Q: The target is a DUF6894 family protein from an unclassified Sphingomonas, possibly just one domain of it.

Target sequence: MQRFFIHVWNGTGFVPDEEGQELPGPEAAVETAIDSVRSIVSEDARYGLIDLDGRVRVDDARGQTVAELAFRDAFTLRLEGDGS

Starting nanobody, numbered sequentially: QVQLVESGGGLVQPGGSLRLSCAASGSTSSDYPRGWYRQAPGKQRELVAHIASEATIYYADSVKGRFTISRDNAKNTVYLQMNSLKPEDTAVYYCNEIRNAANPFDFDPDNPYASWGQGTQVTVSS

Modelled complex:
Amino acid sequence: MQRFFIHVWNGTGFVPDEEGQELPGPEAAVETAIDSVRSIVSEDARYGLIDLDGRVRVDDARGQTVAELAFRDAFTLRLEGDGS
Amino acid sequence: QVQLVESGGGLVQPGGSLRLSCAASGSTSSDYPRGWYRQAPGKQRELVAHIASEATIYYADSVKGRFTISRDNAKNTVYLQMNSLKPEDTAVYYCNEIRNAANPFDFDPDNPYASWGQGTQVTVSS
């Protein structure tokens, strides 16, 4: 178990993760970050807003960055006429 | 059917630098994540760095601060800038591309949607 910190920048500004979270390793921390982004965007979507203008940064207990993740990269978007 | 070709490997002294390139041709897309893996003799292939976009990047603990992954979508090429090289970095370096990744980070080397290059040797020795 290691402690990781998932910091968020979104439409409300910067939301630091001051407490952190005990997780088995950096892969689990990245999965937790993906789930957090999906939760944030889904909550806004309940009120008619899909706001992908955000990102998260996963830091370890030494303050080193494990990963960064843009909100938009947590989703695959399909739009009418988009065959890609 | 994507083809991935690594280049830029070679012999370098400890503390030196190399820049690896991975050019993609065929059925490739700028939306598909790319990664660099390495395999030393007698060891398992390990993830070195992963890029889904310039804003979505992961580095293994052993290379943080020394290696930088980047992407040039106009050339369908990803790069690995390797600085402050150590003998422990000696390995064959492979790039991959992951079609239709469900998550921006995919660490499973057996992912059926992954396509792999042939590898390029990096040797760090006096």
């Amino acid at each position: 178990m290691q402690r990781f910190f998932i910091h968020v920048w979104n439409g409300t500004g910067f939301v630091p993760d001051e407490e952190g979270q005990e997780l088995p390793g950096p892969e689990a921390a990245v999965e937790t970050a993906i789930d957090s982004v999906r939760s944030i965007v889904s909550e806004d979507a309940r009120y008619g807003l899909i706001d992908l203008d955000g990102r998260v940064r996963v830091d370890d207990a030494r303050g080193q960055t494990v990963a960064e993740l843009a909100f938009r990269d947590a989703f695959t978007l399909r739009l009418e006429g988009d065959g890609s | 059917q994507v083809q991935l070709v690594e280049s830029g490997g070679g012999l370098v002294q400890p503390g030196g630098s190399l820049r690896l390139s991975c050019a993609a041709s065929g059925s490739t897309s700028s939306d598909y994540p790319r990664g660099w893996y390495r395999q030393a003799p007698g060891k398992q292939r390990e993830l070195v760095a992963h890029i889904a976009s310039e804003a979505t990047i992961y580095y293994a603990d052993s290379v943080k601060g020394r290696f930088t992954i980047s992407r040039d979508n106009a050339k369908n090429t990803v790069y690995l800038q390797m600085n402050s090289l150590k003998p422990e970095d000696t390995a064959v370096y492979y790039c991959n591309e992951i079609r239709n990744a469900a998550n921006p980070f995919d660490f499973d080397p057996d992912n059926p949607y992954a396509s792999w290059g042939q590898g390029t040797q990096v040797t760090v020795s006096s």

A: The structures and binding effects described here are plausible, but all are computed rather than measured.

Q: The first round makes two mutations in the nanobody, Y58T in CDR2 and F105H in CDR3. What happens?

A: The pair is predicted to bind worse. Both mutations shrink an aromatic side chain to something more polar, but neither the start nor the variant has a reliable placement on the target, so contacts cannot explain the result. The start remains the working design.

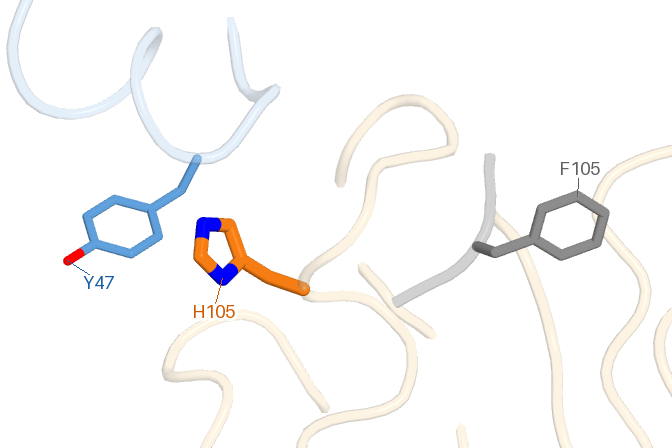
F105H near target Y47, with the old binder laid onto the new pose, the old side chain gray, the new one orange and target residues blue. Throughout, dashed lines are the polar contacts of just the one model drawn; the text counts only contacts that most of the models share.

Q: What about F105K on its own?

A: It is expected to reduce affinity and is dropped. Lysine puts a flexible, positively charged chain in place of a hydrophobic ring, and the model still cannot settle on a binding mode.

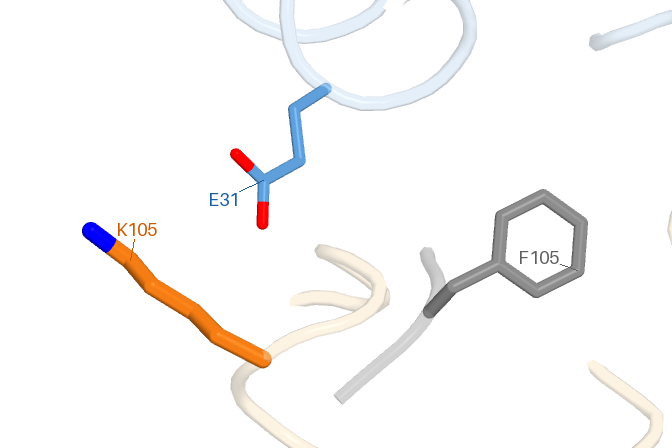
F105K near target E31, with the old binder laid onto the new pose.

Q: And a small polar residue there, F105S?

A: This is a poorer predicted binder than the start, so phenylalanine stays. Serine removes most of the side chain, and the pose remains uncertain.

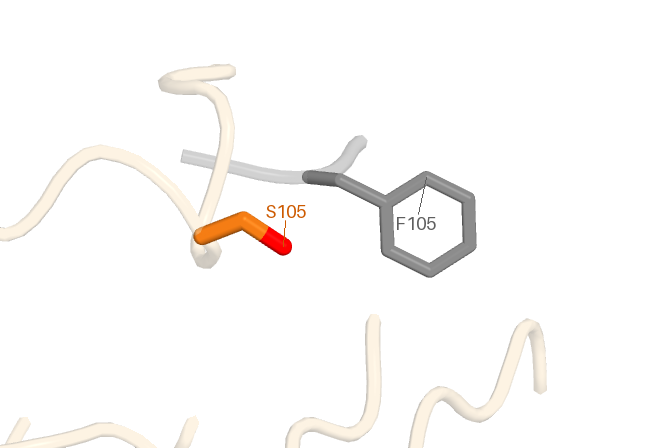
F105S, with the old binder laid onto the new pose and no target residue close enough to draw.

Q: Two positions along CDR3, what does F107P do?

A: The variant is less likely to bind, by the model, and is set aside. Proline removes an aromatic ring and restricts the backbone, but without a dependable pose there is no telling which matters.

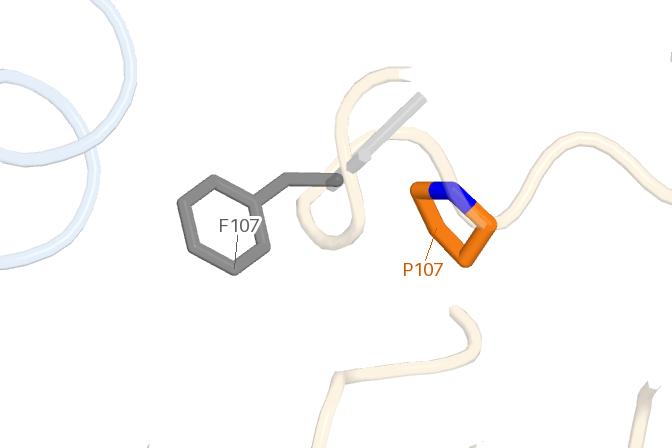
F107P, with the old binder laid onto the new pose and no target residue near enough to show.

Q: How does F105R fare?

A: It is expected to be a weaker binder than the start, which stays. Its placement is again unresolved. Lysine, serine and arginine all fall short of phenylalanine, hinting that this position prefers a hydrophobic side chain.

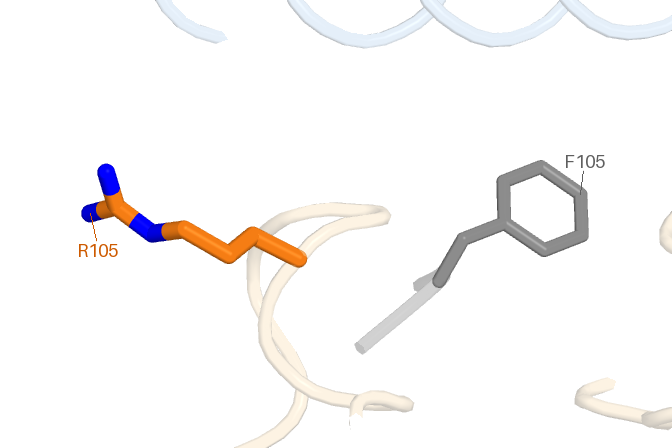
F105R, with the old binder laid onto the new pose and no target residue within drawing range.

Q: The next round combines I57Y and Y59F in CDR2. What is the outcome?

A: The pair is predicted to bind far better and becomes the working design. A well-defined pose appears, with CDR2 running alongside a target strand. The nanobody's Y57 forms a backbone-to-backbone hydrogen bond with target E68, makes a further hydrogen bond to that residue and packs against it. Its F59 pairs backbones with target V66.

This resembles the way neighboring strands join in a beta sheet. Tyrosine offers a broad ring to lie against the glutamate and a hydroxyl suited to its charged end. The mutations arrive together, though, so this round cannot credit either alone.

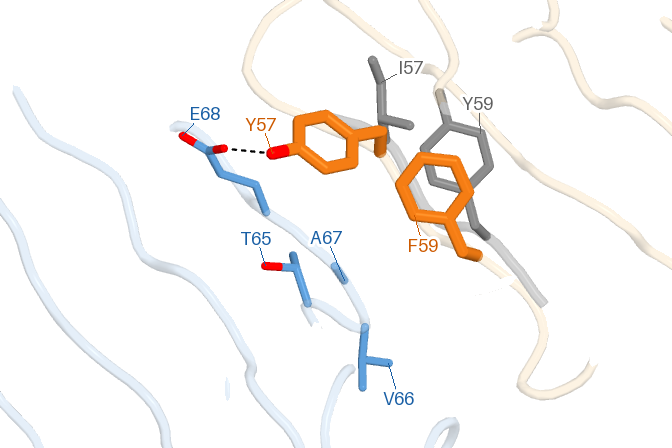
I57Y and Y59F with target T65, V66, A67 and E68.

Q: Between those two residues, what comes of Y58M?

A: It is expected to enhance affinity, and it joins the working design. Y58 packs against target P26, V30, V66 and A67, a hydrophobic patch spanning a helix and the strand. M58 keeps all of these but V66.

Elsewhere, the nanobody's framework residue D61 gains a hydrogen bond to target Q2 and contact with P26, and its F107 reaches target V30, while its F105 loses target L69. The slimmer, flexible methionine may suit the patch and let the surrounding residues settle closer.

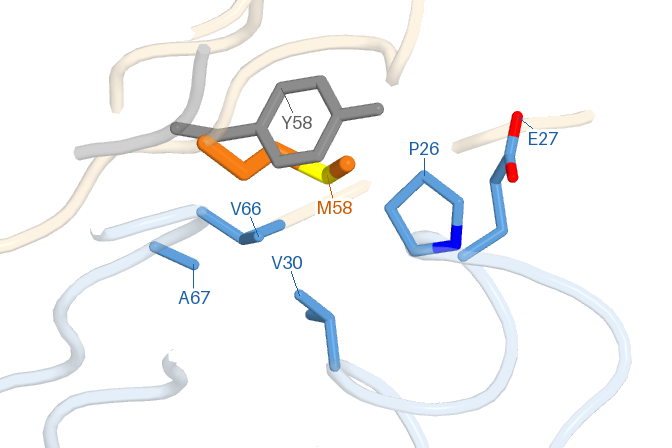
Y58M with target P26, E27, V30, V66 and A67.

Q: What if F59Y restores the original tyrosine?

A: The reversal is predicted to bind worse, so F59 stays. Both residues make the same backbone hydrogen bond with target V66, and the contacts do not explain the difference. This does isolate position 59, where the model prefers the ring without its hydroxyl.

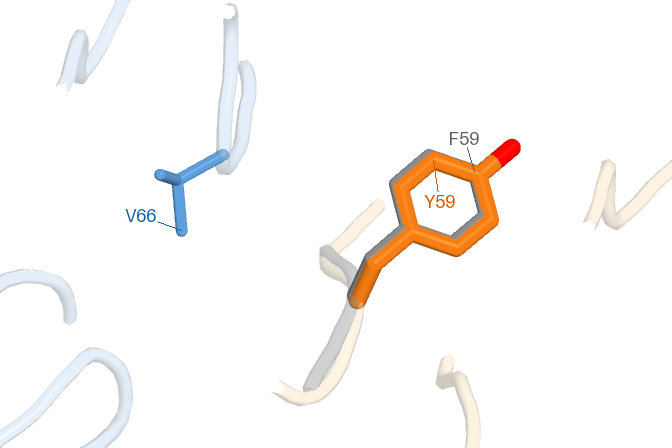
F59Y with target V66.

Q: Earlier in CDR2, what is the effect of A55P?

A: It is expected to reduce affinity greatly and is discarded. The nanobody's A55 shares a backbone hydrogen bond with target A70, whereas P55 only rests against that residue. Proline has no amide hydrogen to donate and limits the shapes a backbone can take, so it probably disrupts this end of the strand pairing.

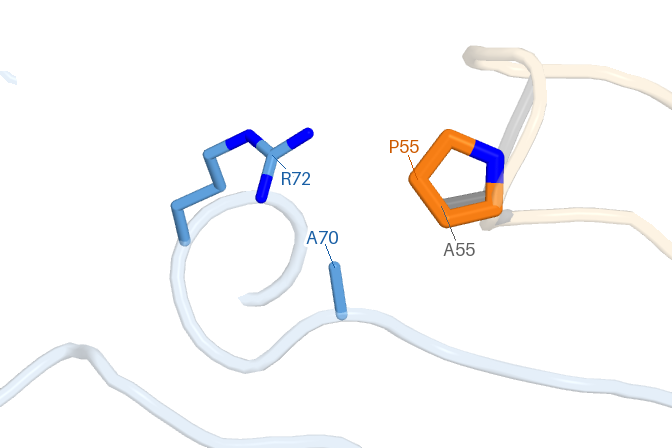
A55P with target A70 and R72.

Q: Back in CDR3, how does A101K compare?

A: Predicted binding is about the same, and the working design keeps alanine. A101 only grazes target T76, while K101 forms a hydrogen bond to it involving the backbone. The nanobody's K64 also gains a hydrogen bond to target Q2. These additions may count for little because exposed polar groups are already well satisfied by water.

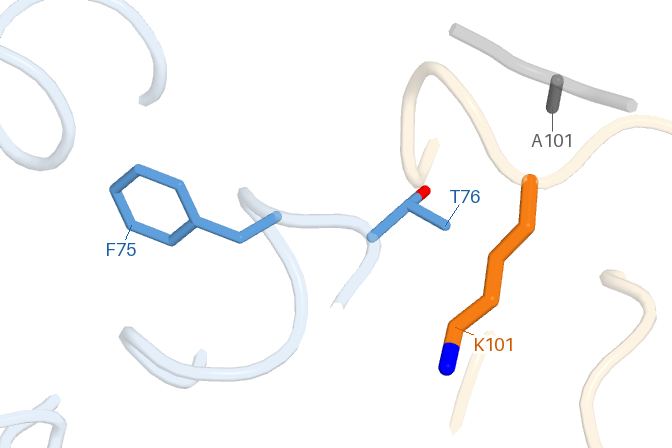
A101K with target F75 and T76.

Q: What happens with Y57M?

A: The result is a much poorer predicted binder, so Y57 stays. Tyrosine's packing and hydrogen bonds with target E68 give way to a complex with no reliable pose at all. Methionine could in principle make the same backbone bond, which suggests that the ring, its hydroxyl or both help hold the pairing in place.

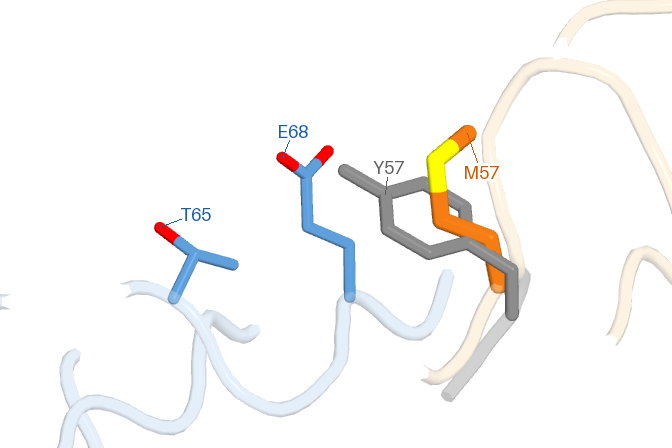
Y57M with target T65 and E68.

Q: And removing a side chain, with A101G?

A: Expected affinity is essentially unchanged, and the mutation is not kept. Glycine brushes target T76 just as alanine does, and the nanobody's F107 loses contact with target V30 at no evident cost. With lysine and glycine both tolerated, position 101 seems peripheral.

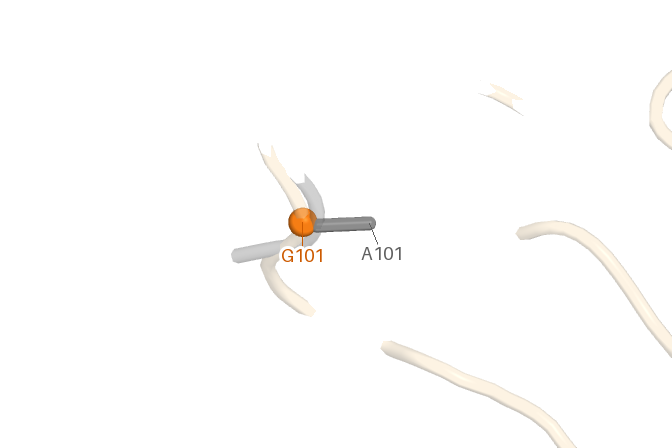
A101G, with no target residue close enough to draw.

Q: The next round pairs T56R in CDR2 with N103E in CDR3. What does the model say?

A: This variant is far less likely to bind, by the model, and is dropped. In the working design, T56 packs against target L69 and D73 and hydrogen bonds to both D73 and the backbone of A70. The nanobody's N103 hydrogen bonds to target R38. After the mutations, no dependable pose remains.

The new charges might look complementary to target D73 and R38, but a long arginine may not fit where a compact threonine sits. Either mutation, or both, could be responsible.

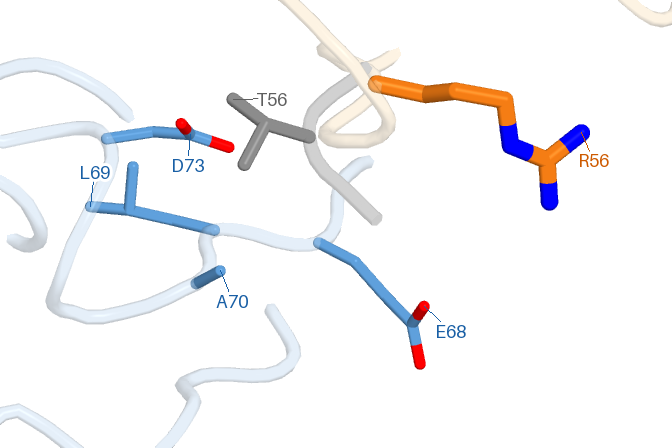
T56R with target E68, L69, A70 and D73, the variant laid onto the earlier design's pose.

Q: What does F107I do?

A: It is expected to make a stronger binder, and it enters the working design. F107 lies against E27, V30 and E31 on a target helix, while I107 touches only E27. Meanwhile the nanobody's F105 regains its packing against target L69. One reading is that a smaller, still hydrophobic residue at 107 lets CDR3 seat F105 more deeply, outweighing the lost contacts.

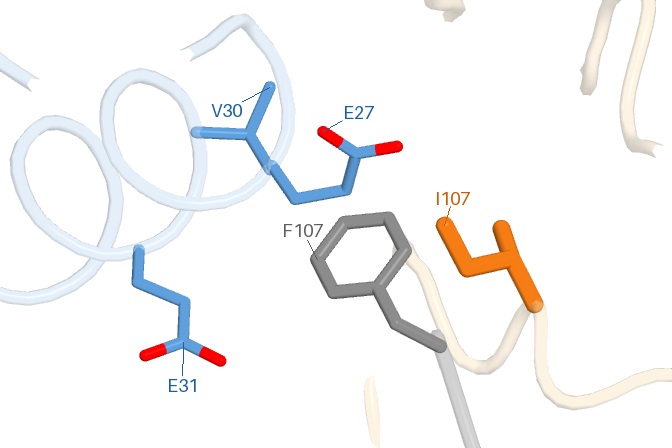
F107I with target E27, V30 and E31.

Q: How about a larger side chain in CDR2, with A52F?

A: It is predicted to bind about as well as the working design, which keeps A52. Alanine has no consistent contact with the target, and phenylalanine reaches target D73. A nonpolar ring is an indifferent partner for a charged aspartate, which may be why the extra contact brings nothing.

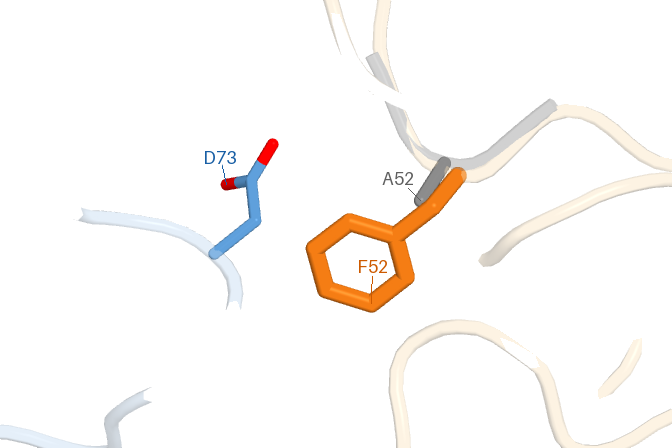
A52F with target D73.

Q: What follows from A55G?

A: Glycine gives a poorer predicted binder, so alanine stays. G55 keeps the backbone hydrogen bond with target A70 and adds one with L69. Farther along, however, the nanobody's M58 and D61 both lose target P26, and D61 loses its hydrogen bond to target Q2. Glycine's flexibility may let the segment shift, favoring one end at the other's expense. Alanine seems to offer a useful balance, with the amide hydrogen that proline lacks and more restraint than glycine.

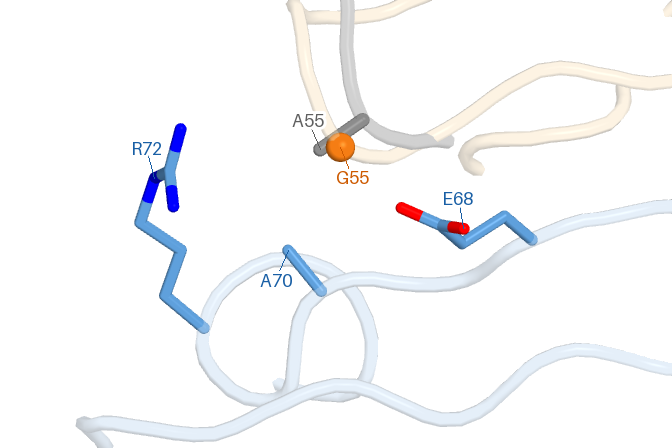
A55G with target E68, A70 and R72.

Q: What about N100R in CDR3?

A: It is expected to reduce affinity and is not carried forward. Neither asparagine nor arginine makes a lasting contact with the target here, so the interface offers no direct explanation. An effect on the loop's own shape is possible.

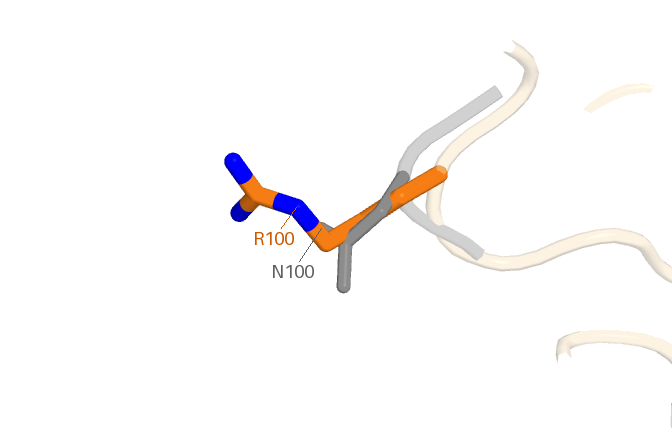
N100R, with no target residue near enough to show.

Q: And F59Y together with I98G in CDR3?

A: The combination is predicted to bind worse, and the working design stands. Y59 keeps the backbone bond with target V66, and position 98 has no steady target contact as either residue. The nanobody's A102 gains a backbone hydrogen bond to target R38, while its K64 stops packing against target D60. F59Y was already unfavorable alone, so the part played by I98G is unclear.

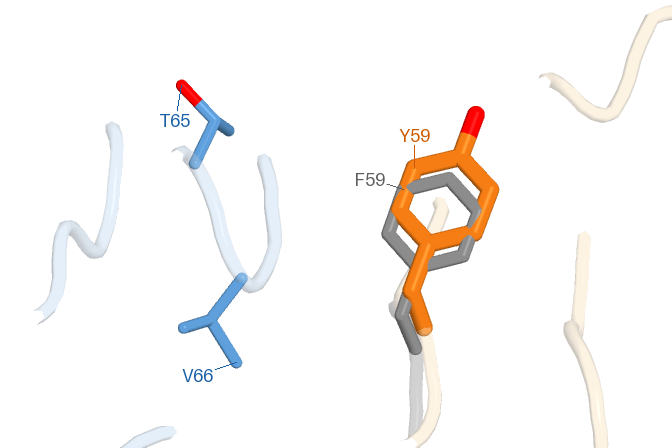
F59Y with target T65 and V66.

Q: Which design comes out best overall?

A: The one carrying I57Y, Y58M, Y59F and F107I. It is predicted to bind far better than the start, and its modelled interface is confident.

Final sequence: QVQLVESGGGLVQPGGSLRLSCAASGSTSSDYPRGWYRQAPGKQRELVAHIASEATYMFADSVKGRFTISRDNAKNTVYLQMNSLKPEDTAVYYCNEIRNAANPFDIDPDNPYASWGQGTQVTVSS

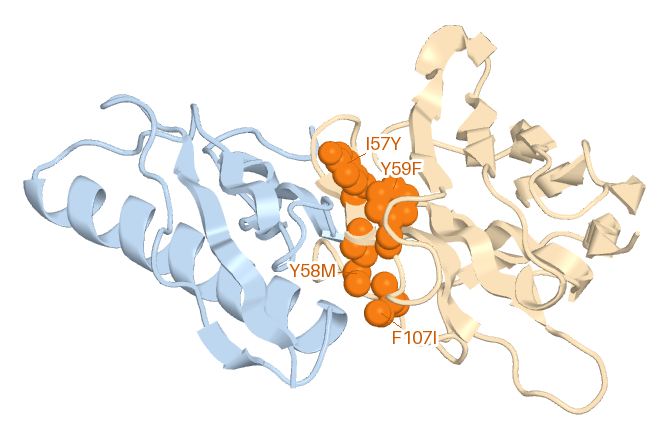
The whole final complex, with the target pale blue, the binder pale orange and side chains that differ from the start as orange spheres.

Q: What does this target want from a binder?

A: Above all, the predictions favor a partner for its strand, with nanobody A55, Y57 and F59 pairing backbones with target A70, E68 and V66. The preferred side chains are alanine at 55, tyrosine at 57 to lie against and hydrogen bond with target E68, and phenylalanine at 59. Small hydroxyl-bearing residues, the nanobody's S53 and T56, hydrogen bond to target D73.

Beside the strand, the model favors hydrophobic cover. The nanobody's M58 sits on target P26, V30 and A67, its P104 and F105 share target I34 and L69, and F105 also reaches V30. At 107, isoleucine against target E27 is preferred to the bulkier phenylalanine. The framework adds polar contacts, with D61 and K64 hydrogen bonding to target Q2 and K64 forming a salt bridge with target D60.

The predictions argue against proline or glycine at nanobody position 55, methionine at 57, tyrosine at 59, arginine at 100 and the T56R and N103E pair. Polar residues at 105 and proline at 107 also fare poorly, though only tested before a clear pose emerges. Added contacts at 52 and 101 bring no predicted gain, so the fit of the central contacts appears to matter more than their number.